An arginine on one helix marks the middle of this site, with a pair of leucine-bearing strands beside it and a mix of polar and aromatic residues farther along the helices. The target was a bacterial antibiotic biosynthesis monooxygenase, and the binder a nanobody, numbered sequentially along its chain. All structures and changes in binding here were computed, not measured.

Target: MIALWVSVKIKPEKRAEFLEIIKHDAEHSVADEPGCFRFEVLEDSEEPNHFYFNEVYKDQDALAHHRTTPHFKLWADKNPELLAAPVGRTLANIEIAEHKH

Starting nanobody: QVQLQESGGGLVQAGGSLRLSCAAAGRSLSNMELGWFRQAPGKEREFVGTMSASSGKAYYADSVKGRFIISRDNAKNTVYLQMNSLKPEDTAVYYCAADDYKRNTPGWFAYWGQGTQVTVSS

The two are predicted to dock like this:
Amino acid sequence: MIALWVSVKIKPEKRAEFLEIIKHDAEHSVADEPGCFRFEVLEDSEEPNHFYFNEVYKDQDALAHHRTTPHFKLWADKNPELLAAPVGRTLANIEIAEHKH
Amino acid sequence: QVQLQESGGGLVQAGGSLRLSCAAAGRSLSNMELGWFRQAPGKEREFVGTMSASSGKAYYADSVKGRFIISRDNAKNTVYLQMNSLKPEDTAVYYCAADDYKRNTPGWFAYWGQGTQVTVSS
């Protein structure tokens, strides 16, 4: 399994539009993509409108498939209008995956 | 750093075929996710297809599925788009793209070529 951590900074006046679009992306990613296991949207505890996505995929094939979907396309097409800074990204292998239920 | 340069565009009649090439310099395309995009006059850039970094598995937009084929030649550091059964609505500037998920990006992929024109006459 792999994790894609995304860092986005959103223009303050675009916050509501961003949350609607990324909610749609997150919901359909988990619902419609067999290879997407998690899509969390987090806001920095100190910096307003600085968000992180914690995206978890089966492998890089599943990540490549995600970028072909209608819900990703909507985010990718709109994000230049929403972003205050370039999108930061970190791709990692999940070596340990402990969860409390 | 990677520099991408497309070639192979031109004028073709509907039903014809073209093969686009995208040569990379400065860095190997091995282990990079690859993409092809297109932009028709007055329209937004649209996704055509991608190729996974790990397996080389390809994924296509519905509008081109079954007609277009992405391939790569790692020895030549080149990715290709074979376009078959071309239609007038395929007329666009075609862009090659690459991504290693390390460079910050304002958009879909981190690295882009300059584009090559494809014109499909009826």

At the start, that arginine, target R67, formed salt bridges with binder E33 in CDR1 and D99 in CDR3. CDR2 gathered around target D61, while CDR3 reached across to V87 and R89. Each candidate was built on and compared with the reference, the best design up to that point.

## Candidate 1: T105Y and W108I

In CDR3, T105 made a backbone hydrogen bond with target V87, and W108 lay against F72, K73 and A76. Predicted affinity after T105Y and W108I stood far below that of the reference. Y105 added a hydrogen bond to R89, but I108 no longer reached K73, and binder R103 lost its backbone bond to R89. Isoleucine may cover too little of the helix, though either mutation could be responsible.

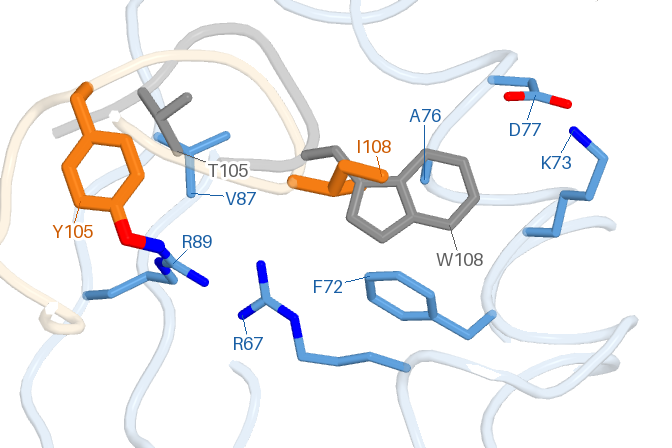
W108I and T105Y near target F72, K73, A76 and R89, with old side chains gray, new ones orange and target residues blue. Each close-up shows one of several predicted models, with close polar atoms joined by dashes; a bond that most other predictions lack is treated as absent in the text.

## Candidate 2: Y101F and K102S

Y101 in CDR3 nestled among target L4, L63, R67, R89 and L91 and hydrogen-bonded to R67, while K102 only grazed R89. With Y101F and K102S adopted, the binder was predicted to bind much more loosely. No reliable pose emerged, so the effects of removing the hydroxyl and the lysine could not be separated.

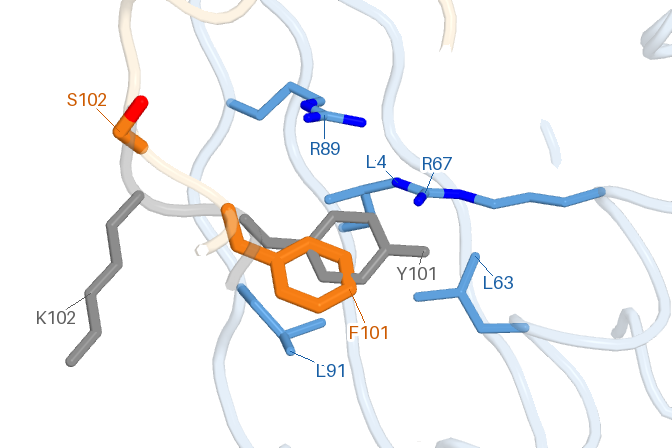
Y101F and K102S with target L4, L63, R67, R89 and L91.

## Candidate 3: Y101G

Y101G removed the whole side chain from that cluster of leucines and arginines. Computed affinity fell sharply. The complex could not be modelled with confidence, but glycine would presumably leave the leucines uncovered and loosen the loop.

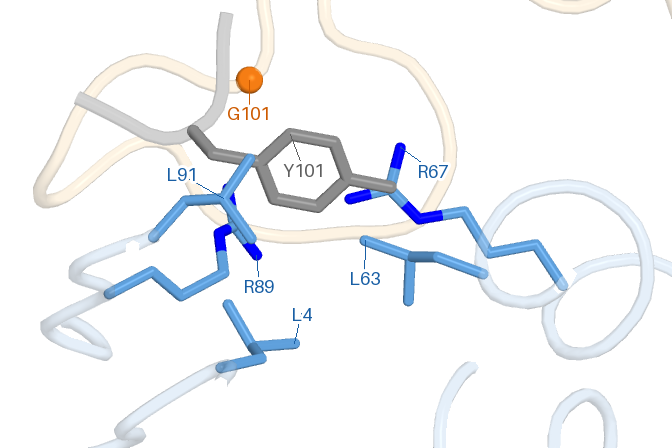
Y101G with target L4, L63, R67 and L91.

## Candidate 4: P106N and F109Y

In CDR3, P106 brushed target N79, P80, L83 and P86, and F109 rested on R67. Together, P106N and F109Y did not appreciably alter predicted binding, and the reference stayed. N106 was similarly peripheral and Y109 still rested on R67, suggesting that both played much the same roles as before.

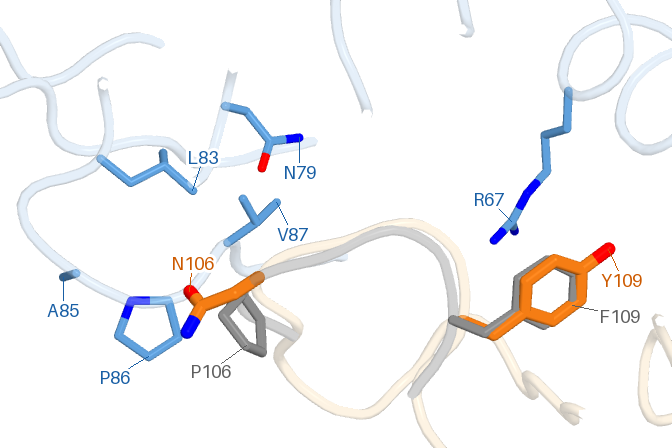
P106N and F109Y near target R67, N79, L83 and P86.

## Candidate 5: Y101Q

Y101Q put a flexible amide in place of the ring lying against target L4, L63 and L91. The binder appeared, by prediction, to bind far less tightly, and had no dependable pose. Glutamine can form hydrogen bonds, but is probably a poor substitute for a broad nonpolar face.

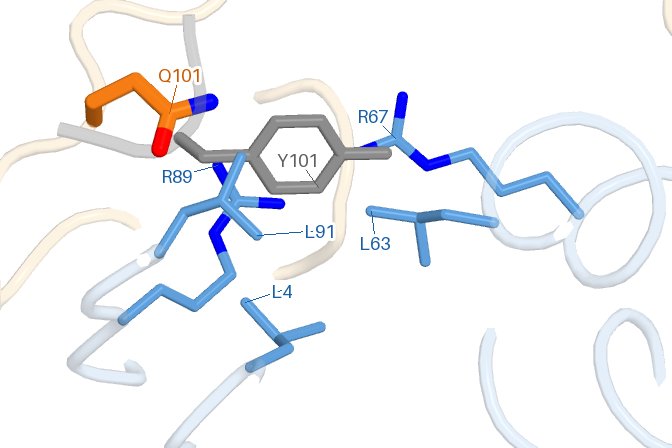
Y101Q with target L4, L63, R67 and L91.

## Candidate 6: S55R and Y59P

In CDR2, S55 hydrogen-bonded to target D61, while Y59 bonded to the D61 backbone and covered A64, H65 and T68. Predicted affinity after S55R and Y59P stood well below the reference's. R55 hardly reached D61, and P59 kept only T68. A new salt bridge from framework E44 to target K73 evidently did not make up for the thinner coverage of the helix.

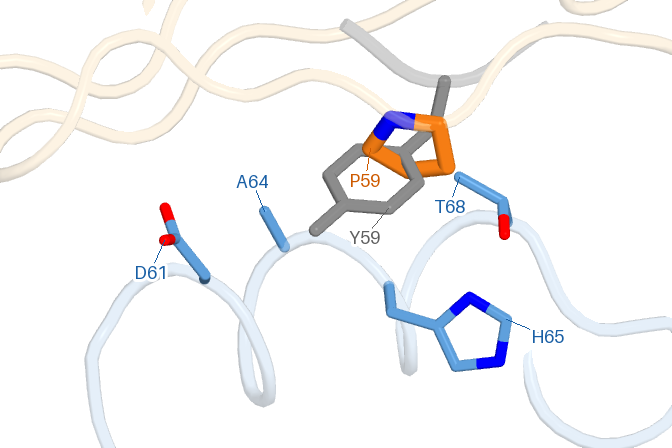
Y59P beside target D61, A64, H65 and T68.

## Candidate 7: N104T

N104 in CDR3 leaned on target V87. Once N104T was adopted, the binder was predicted to bind more tightly, and this became the reference. T104 made a backbone-to-backbone hydrogen bond with V87 and lay against R89. Binder K102 replaced R103 as the backbone partner of R89, R103 settled on P86, and Y101 lost its hydrogen bond to R67. Threonine favors an extended backbone, which may have helped the loop align with the target's strand.

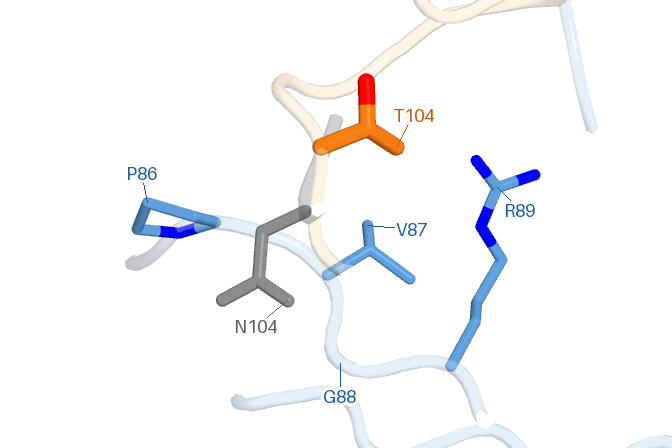
N104T beside target P86, V87, G88 and R89.

## Candidate 8: S55N

S55N replaced the small hydroxyl side chain bonded to target D61 with a larger amide. Modelled affinity dropped steeply. With no trustworthy pose, the cause was uncertain, though this CDR2 turn may have little room for larger residues.

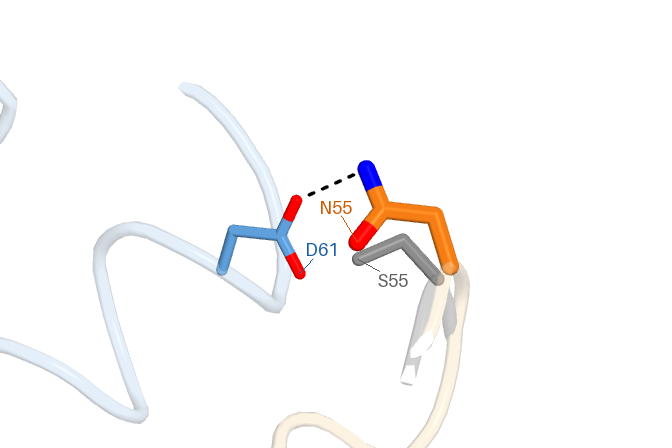
S55N next to target D61.

## Candidate 9: S55G and Y101F

S55 still bonded to target D61, and Y101 sat against L4, L63, R67 and L91. In this binder, S55G and Y101F boosted predicted binding, and both were carried forward. G55 made no lasting contact, F101 kept the ring's partners, and binder E33 gained packing on R67 as F109 drew away. With its bond to R67 already gone, the tyrosine hydroxyl may have been dispensable, but neither mutation can take sole credit.

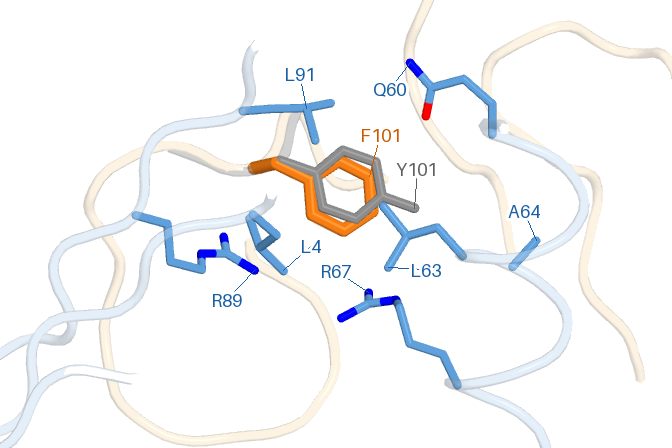
Y101F among target L4, L63, R67 and L91.

## Candidate 10: F101W

F101W enlarged the ring held by target L4, L63, R67 and L91. The modelled binder appeared to bind much less tightly. W101 kept those neighbors and reached R89, but the backbone bonds from binder K102 to R89 and T104 to V87 disappeared. The larger ring probably nudged the loop out of alignment.

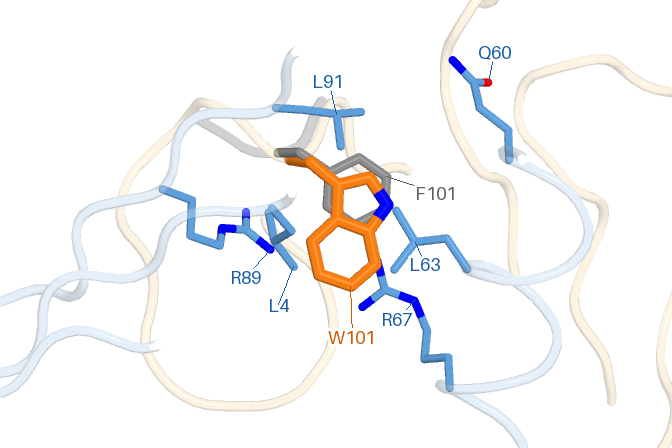
F101W among target L4, L63, R67, R89 and L91.

## Candidate 11: S54T and T104H

S54 in CDR2 touched target Q60 and hydrogen-bonded to D61, while T104 paired with the V87 backbone. Computed affinity after S54T and T104H stood far below that of the reference. T54 lost the D61 bond, and H104 lost the backbone pairing despite gaining a hydrogen bond to R89. Either loss could have mattered.

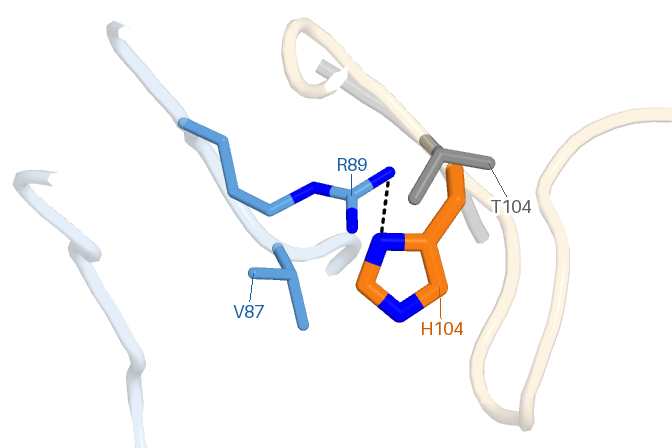
T104H beside target V87 and R89.

## Candidate 12: D99N and F101V

D99 formed salt bridges with target R67 and R89, next to where F101 covered the leucines. With D99N and F101V adopted, predicted binding was much looser, and no convincing pose was found. Neutralizing the charge and shrinking the nonpolar side chain were both plausible causes.

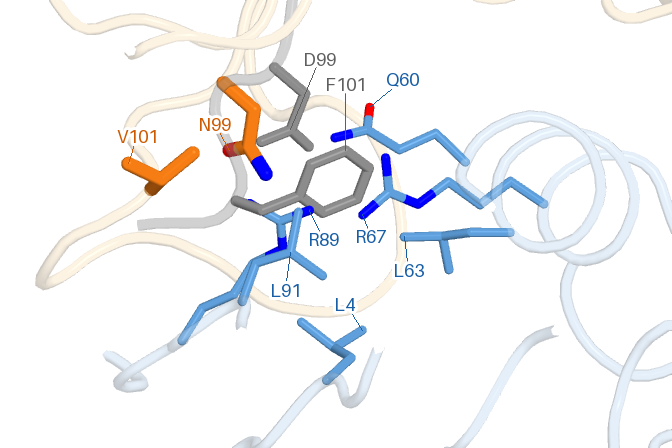
D99N and F101V with target L4, L63, R67, R89 and L91.

## Candidate 13: F109E

F109 by now made only glancing contact with target R67. With F109E, predicted affinity fell a long way. E109 gained a salt bridge to R89, but binder F101 lost L4 and K102 lost its backbone bond to R89. The phenyl ring may have supported the loop's shape, which would also fit the tolerance of tyrosine here in candidate 4.

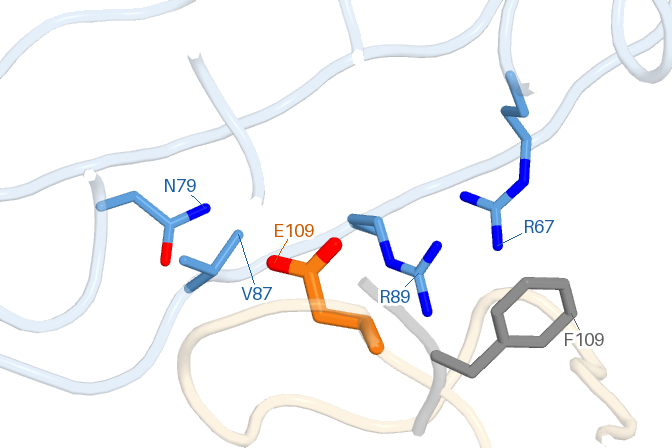
F109E near target R67 and R89.

## Candidate 14: T104N

T104N restored the original residue where threonine paired with target V87 and lay against R89. It greatly reduced predicted binding. The V87 backbone bond passed back to binder T105, and the R89 bond from K102 to R103. This reversal supported the idea that threonine sets the loop's alignment.

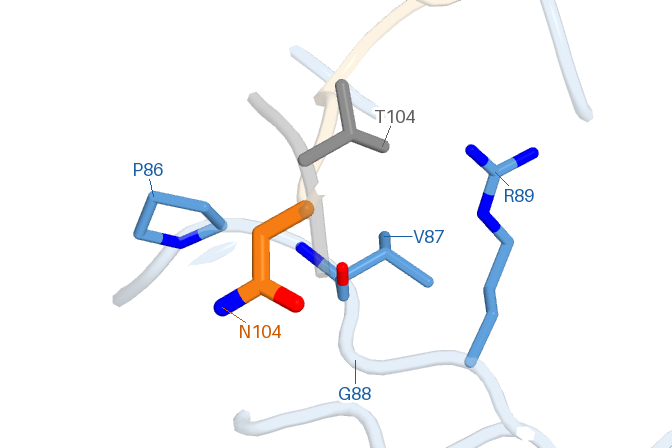
T104N beside target P86, V87, G88 and R89.

## Candidate 15: P106G

P106 now rested on target N79, P80 and L83. With P106G, the binder appeared to bind about as tightly in the prediction, so proline stayed. G106 only skimmed N79, L83 and V87, while binder T104 gained packing on V87. As in candidate 4, the proline seemed to contribute little that was essential.

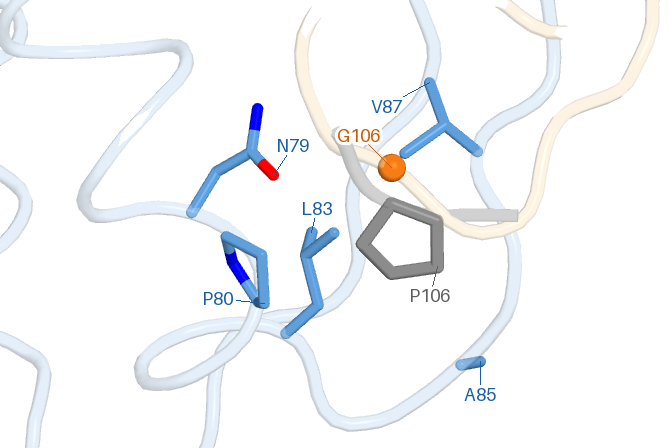
P106G near target N79, P80, L83 and V87.

## Candidate 16: G107S

G107 in CDR3 hydrogen-bonded through its backbone to target N79. Predicted affinity after G107S stood far below the reference's. S107 had no stable contact, and neighboring binder residues K102, R103 and P106 lost contacts too. The loop may need a backbone shape or close approach that only glycine allows.

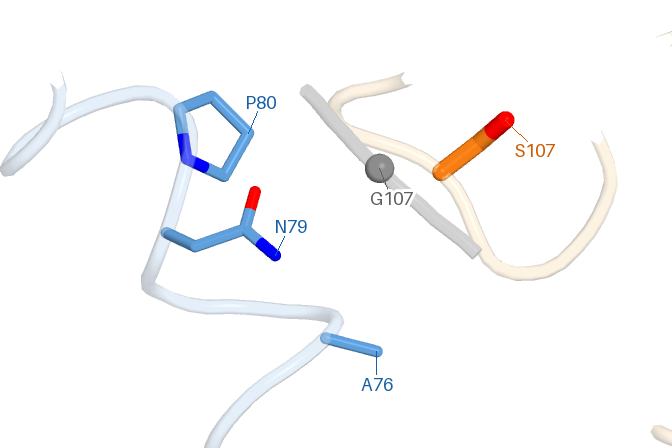
G107S near target A76, N79 and P80.

## Candidate 17: G55S and G107D

G55 had no persistent target contact, while G107 held the bond to target N79. Once G55S and G107D were adopted, the binder was expected to bind much more loosely. S55 regained its bond to D61, but D107 lost N79 and the CDR3 contacts shifted. The resemblance to candidate 16 pointed toward position 107, without isolating it.

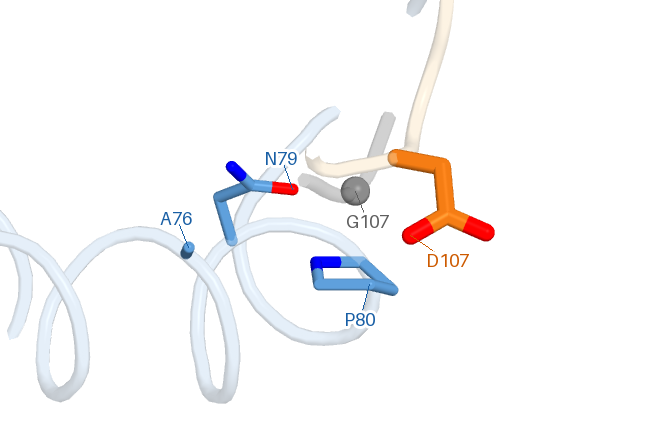
G107D near target A76, N79 and P80.

## Candidate 18: F101L and T104N

F101 covered the target's leucine cluster, and T104 paired with V87. With F101L and T104N, computed affinity fell heavily, and the pose was unresolved. T104N had been damaging alone, so this said little about leucine at 101.

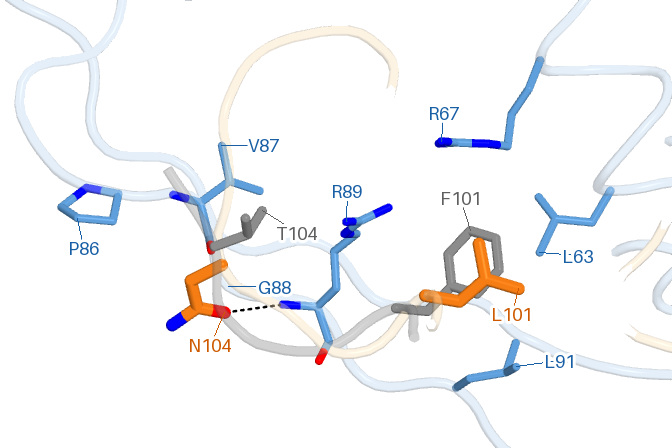
F101L and T104N with target L63, R67, V87, R89 and L91.

## Candidate 19: K102S

K102 bonded through its backbone to target R89. In this binder, K102S sharply reduced predicted binding. S102 barely met R89, and the V87 bond slipped from binder T104 to T105. The contacts did not show why a side-chain change should disturb backbone bonds, but the result suggested that K102S also contributed to the drop in candidate 2.

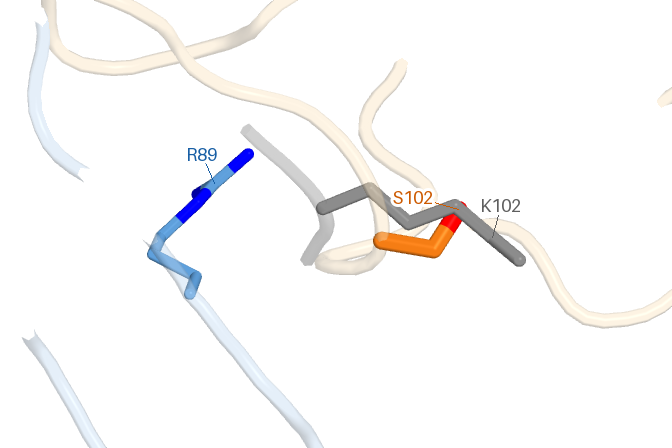
K102S beside target R89.

## What this target wants

The best design came from candidate 9. It carried S55G, Y101F and N104T, had a confidently modelled interface, and was predicted to bind far better than the start.

Final nanobody: QVQLQESGGGLVQAGGSLRLSCAAAGRSLSNMELGWFRQAPGKEREFVGTMSASGGKAYYADSVKGRFIISRDNAKNTVYLQMNSLKPEDTAVYYCAADDFKRTTPGWFAYWGQGTQVTVSS

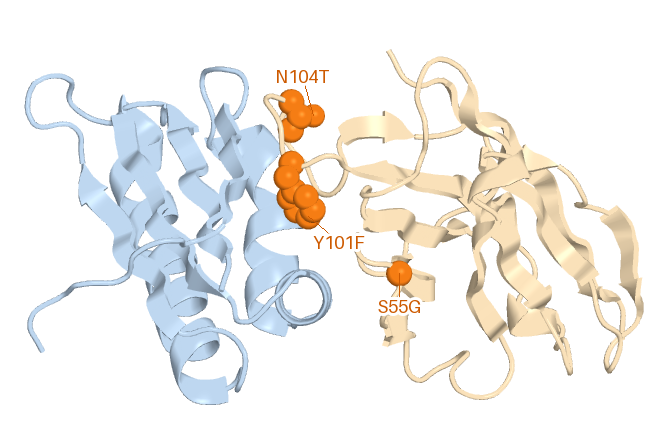
The final complex, with the target pale blue, the binder pale orange and side chains that differ from the start as orange spheres.

The predictions favor a phenyl-sized ring at binder position 101, against target L4, L63, R67 and L91. Glycine, glutamine and tryptophan all fared badly there. They also favor a CDR3 aligned for backbone bonds to V87, R89 and N79, with lysine at 102, threonine at 104 and glycine at 107. Position 106 was forgiving, while 109 preferred an aromatic ring to an acid.

The best model also kept acidic E33 and D99 against R67, W108 across F72, K73 and A76, and Y59, S52 and S54 around the D61 helix, though none of these was mutated alone. Position 55 did best when small. Above all, the predictions argue against trading the loop's fit for an extra polar contact: new salt bridges and hydrogen bonds repeatedly failed to compensate when packing or backbone pairing was lost.